The target was the bacterial molecular chaperone Tir.

Target sequence: MEMFDGFISAIASEFKIRFHKDMQGSYTTNIEFDNNRSQEVLITLSKDEAGDRIINYYSIVGRLRKDLAELYKYCLQLNTTLDYGALALLDDTLILRNSILLRDCDPVRFMKSLSFIAAKADELEEVLIKENIY

Starting nanobody, numbered sequentially along the chain: QVQLQESGGGLVQAGGSLRLSCAASGTDAVVISFGWYRQAPGKERELVAGIDLLGDKTYADSVKSRFTISRDNAKNTVYLQMNSLKPEDTAVYYCAAKVGRDRYEDYWGQGTQVTVSS

Predicted complex (target, then binder):
């Protein structure tokens, strides 16, 4: 936990980004875009099967109103085009998520992928959820 | 406005079980995380169990192996199964939730009383 908190603090300092730590020790932040839009990213810590610490970060695309096989197939196909992360379904909630080993992570690389996750989740929410395509 | 409604509290003998439920309503947004807290008279409110959107769970040491938290995302509902209850588990139990996209705000229920008699 201390190494994780230290990493988040370093990012906050280097990139002048505010993080909010919740009651469980996870973080949230809003990534702001030039058009007054922003997207929340959630950041948690877990362990892999070998016991190594993994930073998980994800952004919510939206809640799906319909259980449609063609939508799930489309999301799987979209995954092949993503520079970072993958779309995943948690019950009816579509998220875009990525994971990296804590010990291998540096602030610049982390922020590049985190920014991508935020921007793409915002884009896909507009296309897939708010435009009511699915 | 997000509202949290707890249910399932009551009076139970030591060794017994209760299941608490808490449903979030008043929003189309996803509930990021739920937590169960408890407060006994004269004591500070403490985290009992928490669960995030990914399903990762946290428990206070005093309730590990006896309590189980779970969530149903489609219903915006969190549950706390409390087994092998002890008199020291007596408290008002509060549901808390963080809801996405509306900043870093936590929402709280009004609480439900759990009383464990010896």
């Amino acid at each position: 936990m201390e190494m994780f908190d230290g990493f988040i603090s370093a990012i906050a300092s280097e990139f002048k980004i505010r993080f909010h730590k919740d009651m469980q020790g996870s973080y949230t932040t809003n990534i702001e875009f030039d058009n007054n839009r922003s997207q929340e990213v959630l950041i948690t810590l877990s362990k892999d099967e070998a016991g190594d610490r993994i930073i998980n970060y994800y952004s919510i695309v939206g809640r799906l109103r319909k259980d449609l096989a063609e939508l799930y197939k489309y999301c799987l196909q979209l995954n092949t085009t993503l520079d970072y992360g993958a779309l995943a379904l948690l019950d009816d909630t579509l998220i875009l998520r990525n994971s990296i080993l804590l010990r291998d992570c540096d602030p610049v690389r982390f922020m590049k992928s985190l920014s991508f996750i935020a921007a793409k989740a915002d884009e896909l929410e507009e296309v897939l959820i708010k435009e009511n395509i699915y | 406005q997000v509202q949290l409604q707890e249910s399932g509290g009551g009076l139970v003998q030591a060794g017994g079980s209760l299941r608490l439920s808490c449903a979030a309503s008043g929003t189309d947004a996803v509930v990021i995380s739920f937590g169960w807290y408890r407060q006994a008279p004269g004591k500070e409110r403490e985290l009992v169990a928490g669960i995030d959107l990914l399903g990762d769970k946290t428990y206070a040491d005093s309730v590990k192996s006896r309590f189980t938290i779970s969530r149903d995302n489609a219903k915006n509902t969190v549950y706390l199964q409390m087994n092998s209850l002890k008199p020291e588990d007596t408290a008002v139990y509060y549901c808390a939730a963080k809801v996405g996209r509306d900043r870093y705000e936590d929402y709280w229920g009004q609480g439900t009383q759990v009383t464990v008699s010896s």

All structures and outcomes here were computed, and none was checked by experiment.

## Design 1: Ile32Phe/Asp56Tyr/Tyr104Lys

Ile32Phe/Asp56Tyr/Tyr104Lys scored below the starting nanobody, which remained the parent. In that parent, Ile32 of CDR1 rested on the target's Leu42, and Asp56 of CDR2 grazed its Thr44 and Ser46. Tyr104 of CDR3 lay against the target's His20 and Thr28 and hydrogen-bonded to its Asn30 backbone. The variant could not be placed reliably, so crowding by the new rings and loss of the old one were both possible explanations.

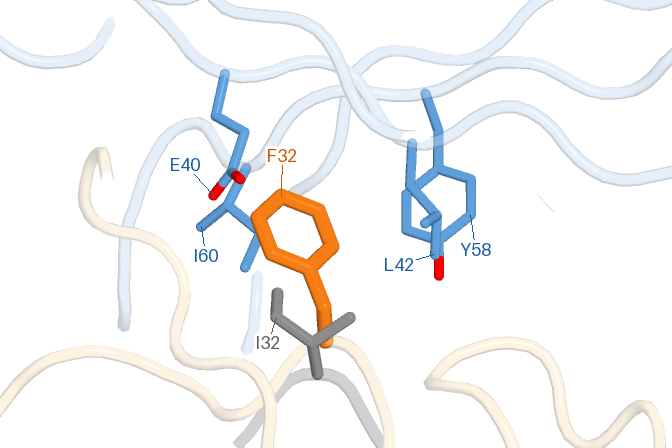
Ile32Phe near the target's Glu40, Leu42, Tyr58 and Ile60, with the old side chain gray, the new one orange and target residues blue. The close-ups each come from a single predicted structure, whose polar contacts are dashed; the discussion ignores those that don't recur across predictions.

## Design 2: Ile32Tyr/Leu54Lys/Tyr104Thr

With Ile32Tyr/Leu54Lys/Tyr104Thr, predicted affinity fell, and the parent stayed. These changes again enlarged binder residue 32 and removed the ring at 104. They also put a charge in CDR2, where Leu54 had leaned on the target's Tyr58. No dependable binding mode emerged, and no single change could be blamed.

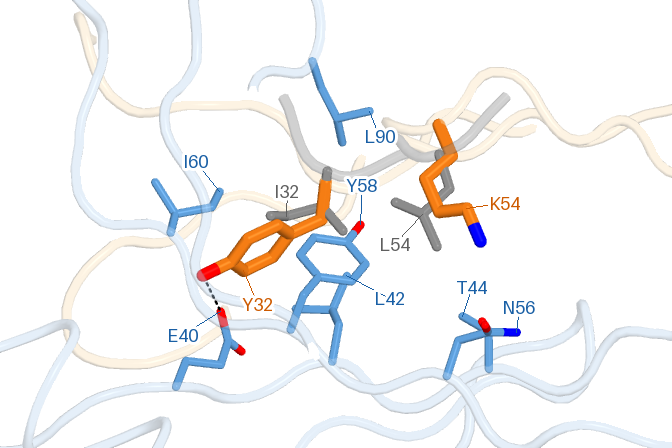
Ile32Tyr and Leu54Lys beside target residues including Leu42, Asn56, Tyr58 and Ile60.

## Design 3: Gly100Arg

Gly100Arg raised predicted affinity sharply and became the new parent. The glycine in CDR3 had only brushed the target's Glu40. Arginine reached much further, forming a salt bridge with the target's Glu125, lying along Ile60, and hydrogen-bonding to Gln39 and the Ile60 backbone.

This site offers a greasy side chain, polar groups and an acid close together. Arginine probably suited it because its hydrocarbon stem can cover the first while its charged tip engages the others. Elsewhere, the binder's Val30 gained contact with the target's Arg63, although binder Arg101 now sat near a like charge, the target's Lys130.

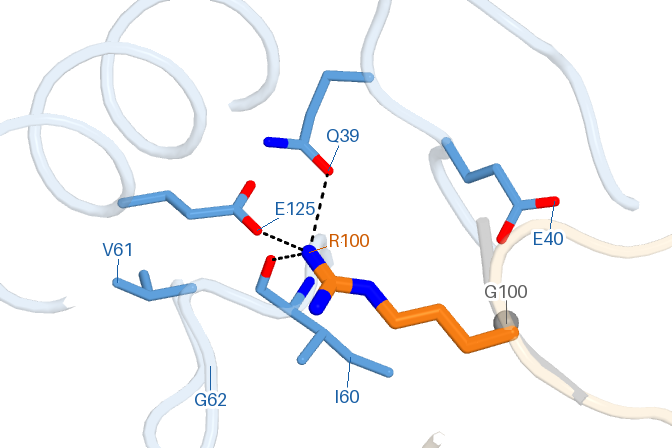
Gly100Arg with the target's Gln39, Glu40, Ile60 and Glu125.

## Design 4: Asp106Tyr

The predicted effect of Asp106Tyr was strongly negative, so it was dropped. Asp106, in CDR3, had made no lasting contact with the target, and the variant had no trustworthy placement. The contacts did not explain this result, though an effect on the loop's shape was conceivable.

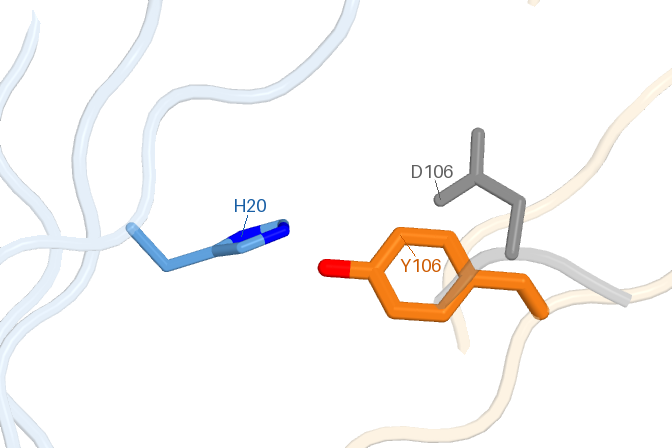
Asp106Tyr and the target's His20.

## Design 5: Val30Tyr/Arg101His/Tyr104Glu

Val30Tyr/Arg101His/Tyr104Glu scored far below the parent and was set aside. Binder Val30 had nestled against the target's Ile60, Arg63 and Thr93, and binder Tyr104 against His20. Binder Arg101 had formed a salt bridge with the target's Glu125 and a backbone hydrogen bond to Glu40. The variant's position was too uncertain to read new contacts. Added bulk at 30, a shorter and mostly neutral residue at 101, or an acid replacing the ring at 104 could each have contributed.

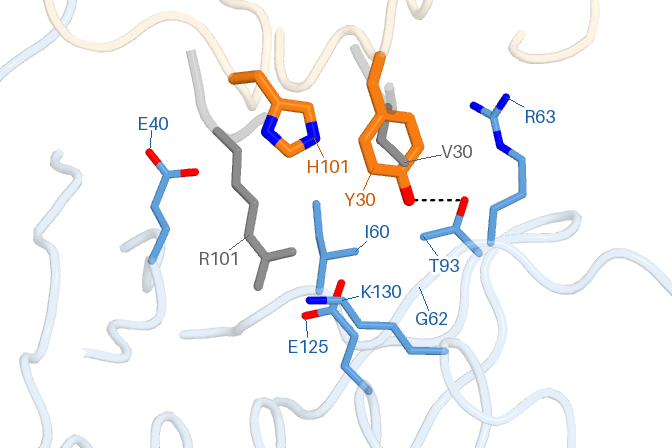
Val30Tyr and Arg101His among target residues including Glu40, Ile60, Arg63, Glu125 and Lys130.

## Design 6: Arg101Ile

Predicted affinity was much lower with Arg101Ile, and the parent was kept. Isoleucine made no persistent target contact, giving up both the salt bridge to the target's Glu125 and the backbone hydrogen bond to Glu40. Its binder neighbour Arg100 also lost its bond to the target's Ile60 backbone.

Removing the charge near the target's Lys130 did not compensate, nor did new contacts from binder Asp28 to target Arg63 and binder Lys98 to target Asp22. The lost backbone bonds suggested that a branched, nonpolar residue had unsettled this stretch of CDR3.

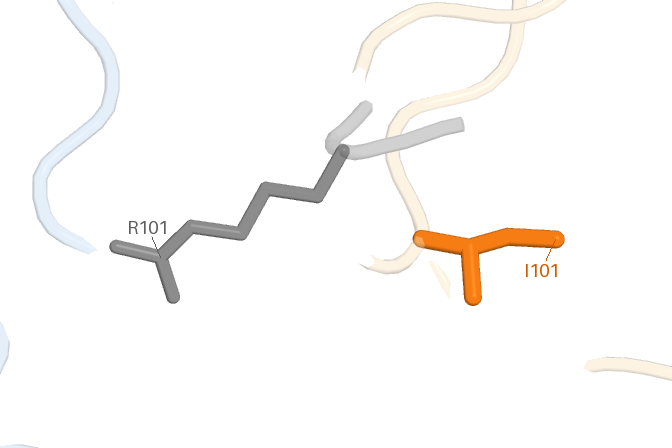
Arg101Ile, with the old binder laid onto the new pose and no target residue close enough to be drawn.

## Design 7: Gly50Glu

Gly50Glu underperformed the parent by a wide margin in silico and was discarded. This CDR2 glycine had lightly touched the target's Gln24, and the variant yielded no credible complex. Glutamate may have been too large for the space, or may have been repelled by the target's nearby Asp22.

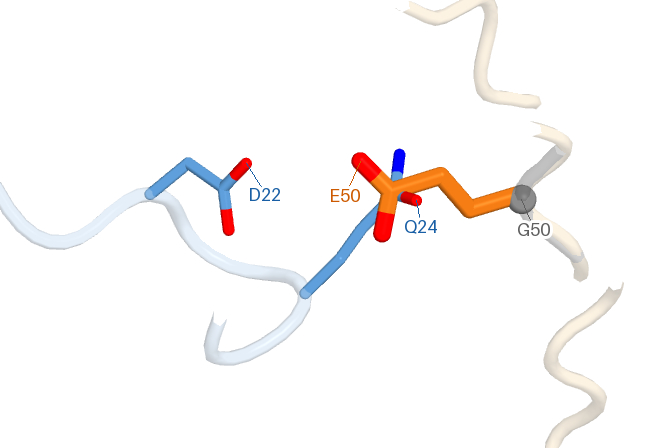
Gly50Glu, with the variant laid onto the earlier design's pose, near the target's Asp22 and Gln24.

## Design 8: Arg100Lys

Arg100Lys brought a large fall in predicted affinity, so arginine stayed. Lysine preserved the salt bridge with the target's Glu125, but lost the contact with Ile60 and the hydrogen bonds to Gln39 and the Ile60 backbone. Next door, binder Arg101 let go of the target's Glu40 and Glu125. New contacts from binder Ile32 to target Ile60 and binder Tyr104 to target Glu40 did not make up for this.

Positive charge alone was apparently insufficient. Arginine's flat guanidinium group can donate hydrogen bonds across a wider span than lysine's compact amine, which may have held the loop in place.

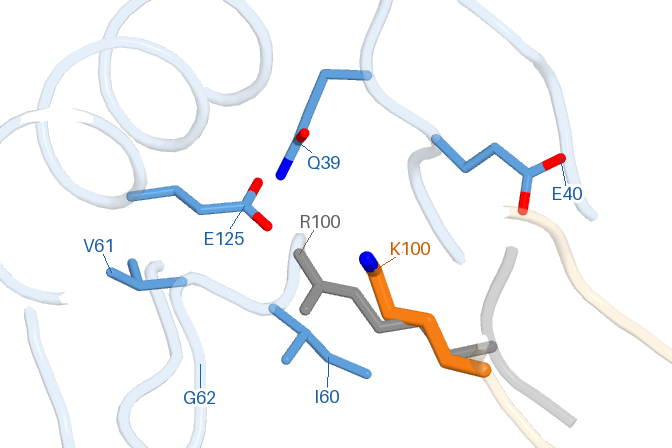
Arg100Lys with the target's Gln39, Glu40, Ile60 and Glu125.

## Design 9: Arg100Tyr

Arg100Tyr scored well below the parent, a large loss, and was not kept. The ring lay against the target's Glu40 and Ile60 but reproduced neither arginine's salt bridge nor its hydrogen bonds. Binder Arg101 lost its backbone bond to the target's Glu40, and binder Tyr104 left His20, while binder Asp28 gained a backbone bond to Arg63. Lysine had supplied charge and tyrosine nonpolar contact, but the site seemed to need both, together with hydrogen bonding.

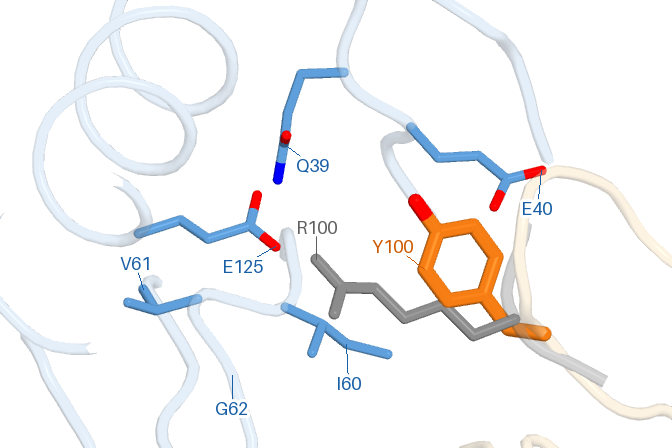
Arg100Tyr with the target's Gln39, Glu40, Ile60 and Glu125.

## Design 10: Leu53Tyr

For Leu53Tyr, the predicted effect was heavily negative, leaving the parent unchanged. This CDR2 leucine had sat in a hydrophobic patch formed by the target's Tyr58, Ile60 and Leu90. Tyrosine retained Ile60 and Leu90 and added a hydrogen bond to Thr93, but lost Tyr58. Binder Lys98 also gained a salt bridge to the target's Glu40. Leucine's fit against Tyr58 may have been worth more than the new polar bonds, which must compete with water.

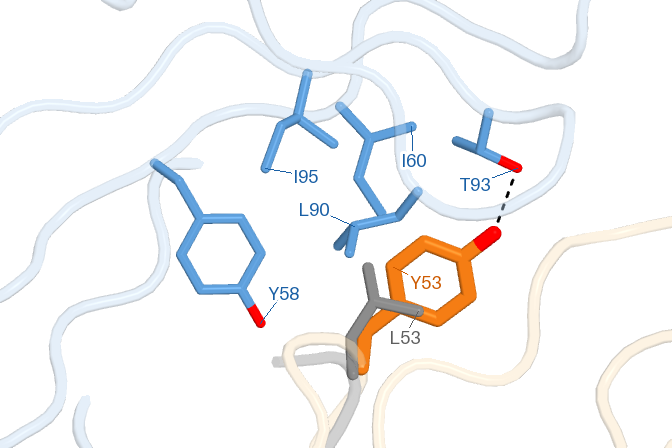
Leu53Tyr beside the target's Tyr58, Ile60, Leu90 and Thr93.

## Design 11: Asp28Ile

Predicted affinity was lower for Asp28Ile, which was dropped. The CDR1 aspartate had made only glancing contact with the target's Arg63, and isoleucine held no contact at all. Binder Arg100 also lost its hydrogen bond to the target's Gln39. An acid near Arg63 may have offered a loose attraction, but the contacts explained this result only weakly.

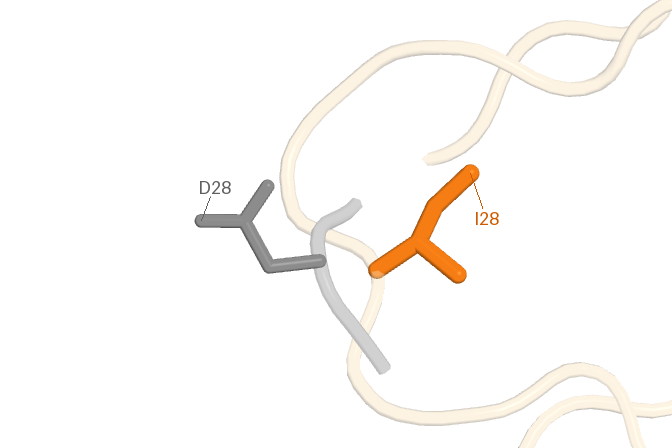
Asp28Ile, with no target residue close enough to be drawn.

## Design 12: Val30Ile/Leu54Ile/Asp56Val

Val30Ile/Leu54Ile/Asp56Val outperformed the parent in silico, and all three changes were carried forward. Binder Ile30 stayed on the target's Ile60 and exchanged Arg63 and Thr93 for Gly62. Binder Ile54 kept the target's Tyr58 and added Asn56. Binder Val56 settled against the target's Thr44 and Ser46, where aspartate had only skimmed Ser46.

Compact, branched side chains plausibly fitted these strands more closely, and valine is easier to shield from water than aspartate, though no change was tested alone. Binder Asp28 gained a backbone bond to the target's Arg63. The design improved despite losing hydrogen bonds from binder Asn73 to target Asp91 and from binder Arg100 to target Gln39, so neither appeared essential.

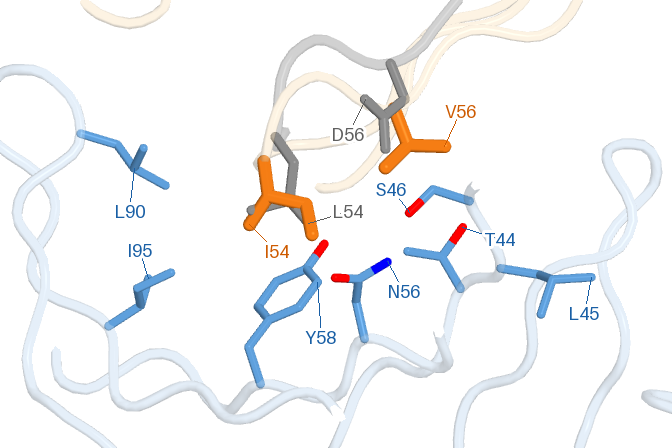
Leu54Ile and Asp56Val with target residues including Thr44, Ser46, Asn56 and Tyr58.

## Design 13: Lys98Arg/Asp102Gln/Arg103Pro

Lys98Arg/Asp102Gln/Arg103Pro scored about level with the new parent and was not adopted. In CDR3, Lys98 had scarcely reached the target's Thr28, whereas arginine lay against it and formed a hydrogen bond. However, binder Arg101 lost its backbone bond to the target's Glu40. Binder positions 102 and 103 stayed clear of the target before and after, which may be why such different residues were tolerated.

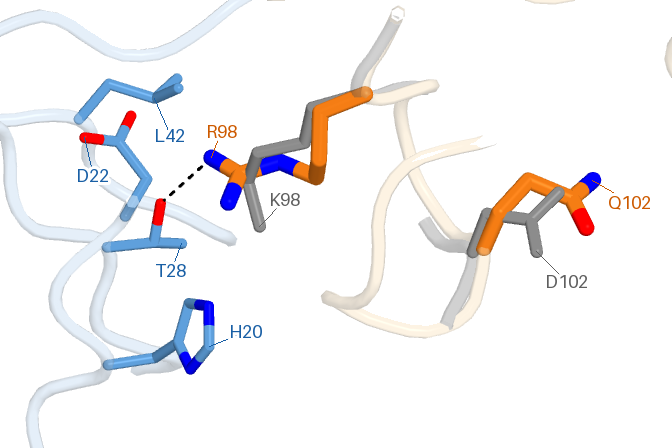
Lys98Arg and Asp102Gln near the target's His20, Asp22, Thr28 and Leu42.

## Design 14: Lys98Arg

Lys98Arg alone left predicted affinity essentially unchanged, and the parent stood. Arginine again contacted and hydrogen-bonded to the target's Thr28, this time adding a salt bridge with Glu40. Once more, binder Arg101 lost its backbone bond to that glutamate. The repetition suggested a trade, with gains at 98 offset further along the loop.

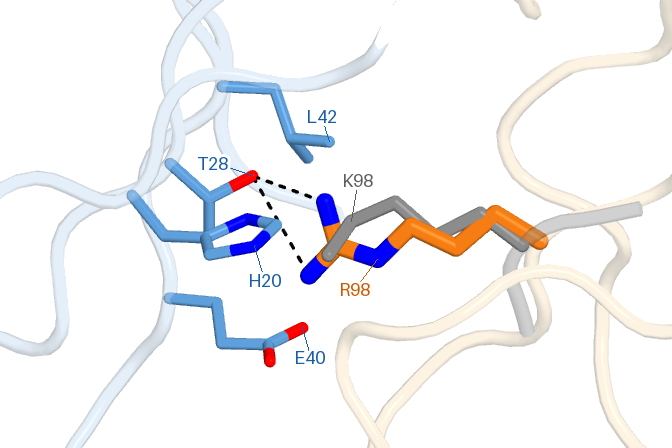
Lys98Arg with the target's His20, Thr28, Glu40 and Leu42.

## Design 15: Ser33Leu/Arg101Asn/Asp106Tyr

The predicted effect of Ser33Leu/Arg101Asn/Asp106Tyr was roughly neutral, so the parent was retained. In CDR1, Leu33 pressed against the target's Asp22 and Gln24, which serine had hardly reached. Binder Tyr106 met the target's Met23 and hydrogen-bonded to its backbone, where aspartate had made no contact. Binder Asn101 gave up arginine's links to the target's Gln39 and Glu125 and its proximity to Lys130, but kept the backbone bond to Glu40.

Elsewhere, binder Asp28 swapped its backbone bond to the target's Arg63 for a salt bridge with Arg65. Binder Ala29 and Ala74 made backbone bonds to the target's Arg63 and Asp91, respectively.

Gains may have balanced losses. Arginine was evidently replaceable at 101 in this combination, perhaps because asparagine, unlike isoleucine, preserved the backbone bond. Asp106Tyr, so costly alone in an earlier parent, seemed to depend on context.

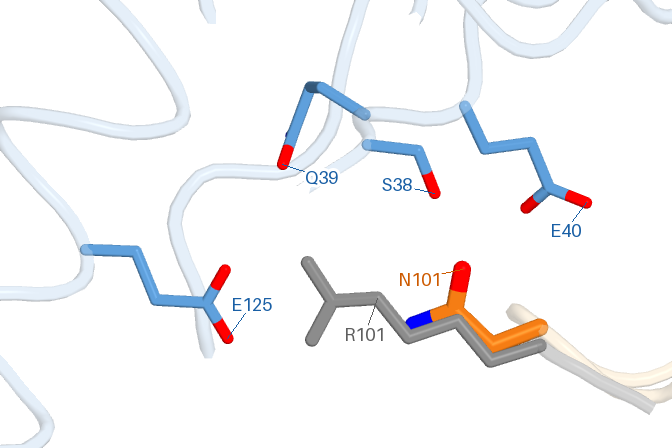
Arg101Asn beside the target's Ser38, Gln39, Glu40 and Glu125.

## Design 16: Ile32Tyr

With Ile32Tyr on its own, predicted affinity fell steeply, and isoleucine was kept. Tyrosine maintained contact with the target's Leu42, reached Glu40 and Ile60, and hydrogen-bonded to Glu40. Meanwhile, binder Ile54 gained the target's Leu90 and binder Val56 lost Thr44. The added contacts did not account for the fall, but the ring may have nudged the binder out of its close fit. That would agree with the poor showing of both earlier designs with an aromatic here.

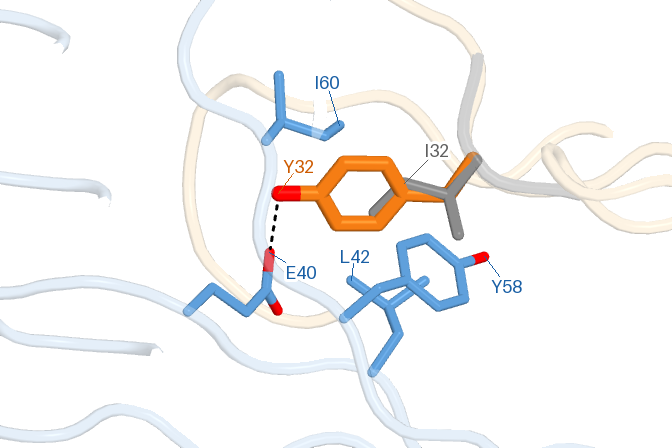
Ile32Tyr among the target's Glu40, Leu42, Tyr58 and Ile60.

## Design 17: Ile32Val

Ile32Val scored on a par with the parent and did not replace it. Valine touched the target's Leu42 just as isoleucine had. The position seemed to accept a slightly smaller aliphatic residue much more readily than a ring.

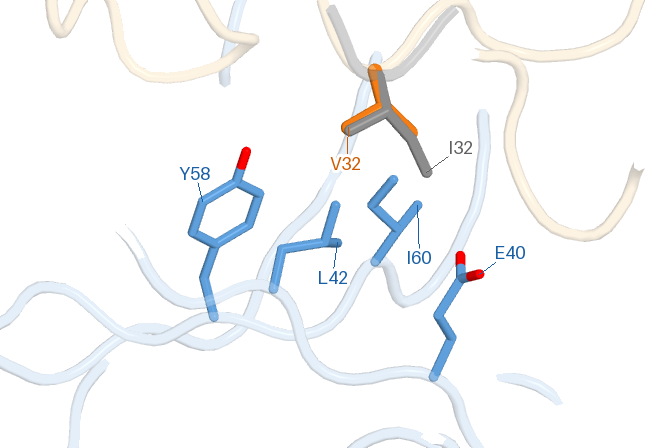
Ile32Val among the target's Glu40, Leu42, Tyr58 and Ile60.

## The final design and what the predictions favor

Design 12 was the best overall, carrying Val30Ile/Leu54Ile/Asp56Val/Gly100Arg. Its predicted affinity was far higher than the starting nanobody's, and its interface was modelled with confidence.

Final sequence: QVQLQESGGGLVQAGGSLRLSCAASGTDAIVISFGWYRQAPGKERELVAGIDLIGVKTYADSVKSRFTISRDNAKNTVYLQMNSLKPEDTAVYYCAAKVRRDRYEDYWGQGTQVTVSS

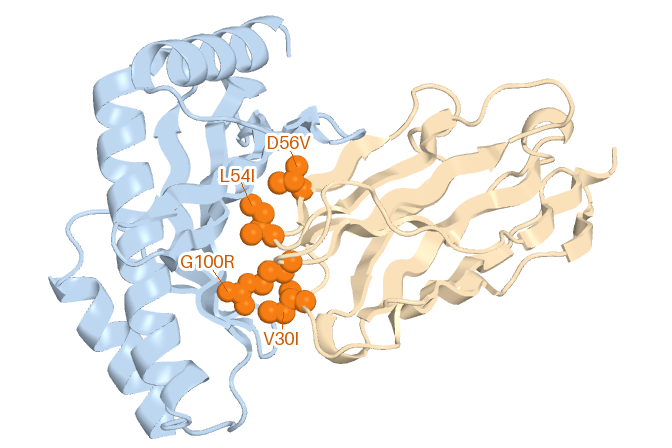
The whole final complex, with the target pale blue, the binder pale orange and side chains that differ from the start as orange spheres.

Above all, the predictions favored arginine at binder position 100, spanning the target's Ile60 and Glu125. Neither lysine nor tyrosine could stand in for it. At 101 they favored a polar residue that preserved the backbone bond to the target's Glu40. Arginine did so while also reaching Gln39 and Glu125, and asparagine was tolerated in one combination.

Across the target's strands, they favored modest aliphatic side chains: isoleucine or valine at binder position 32 against Leu42, and leucine at 53 against Tyr58, Ile60 and Leu90. The binder's Ile30, Ile54 and Val56 were supported as a group, covering the target's Ile60, Tyr58 and Thr44, respectively. Binder Tyr104 lay against the target's His20 and was never replaced successfully, though never changed alone. The framework's Tyr37 and Trp108 met the target's Met23 but went untested.

The predictions disfavored rings at binder positions 32 and 53, glutamate in place of Gly50, and isoleucine at 28 or 101. Extra hydrogen bonds and salt bridges brought no predicted gain when they came at the expense of contacts already in place.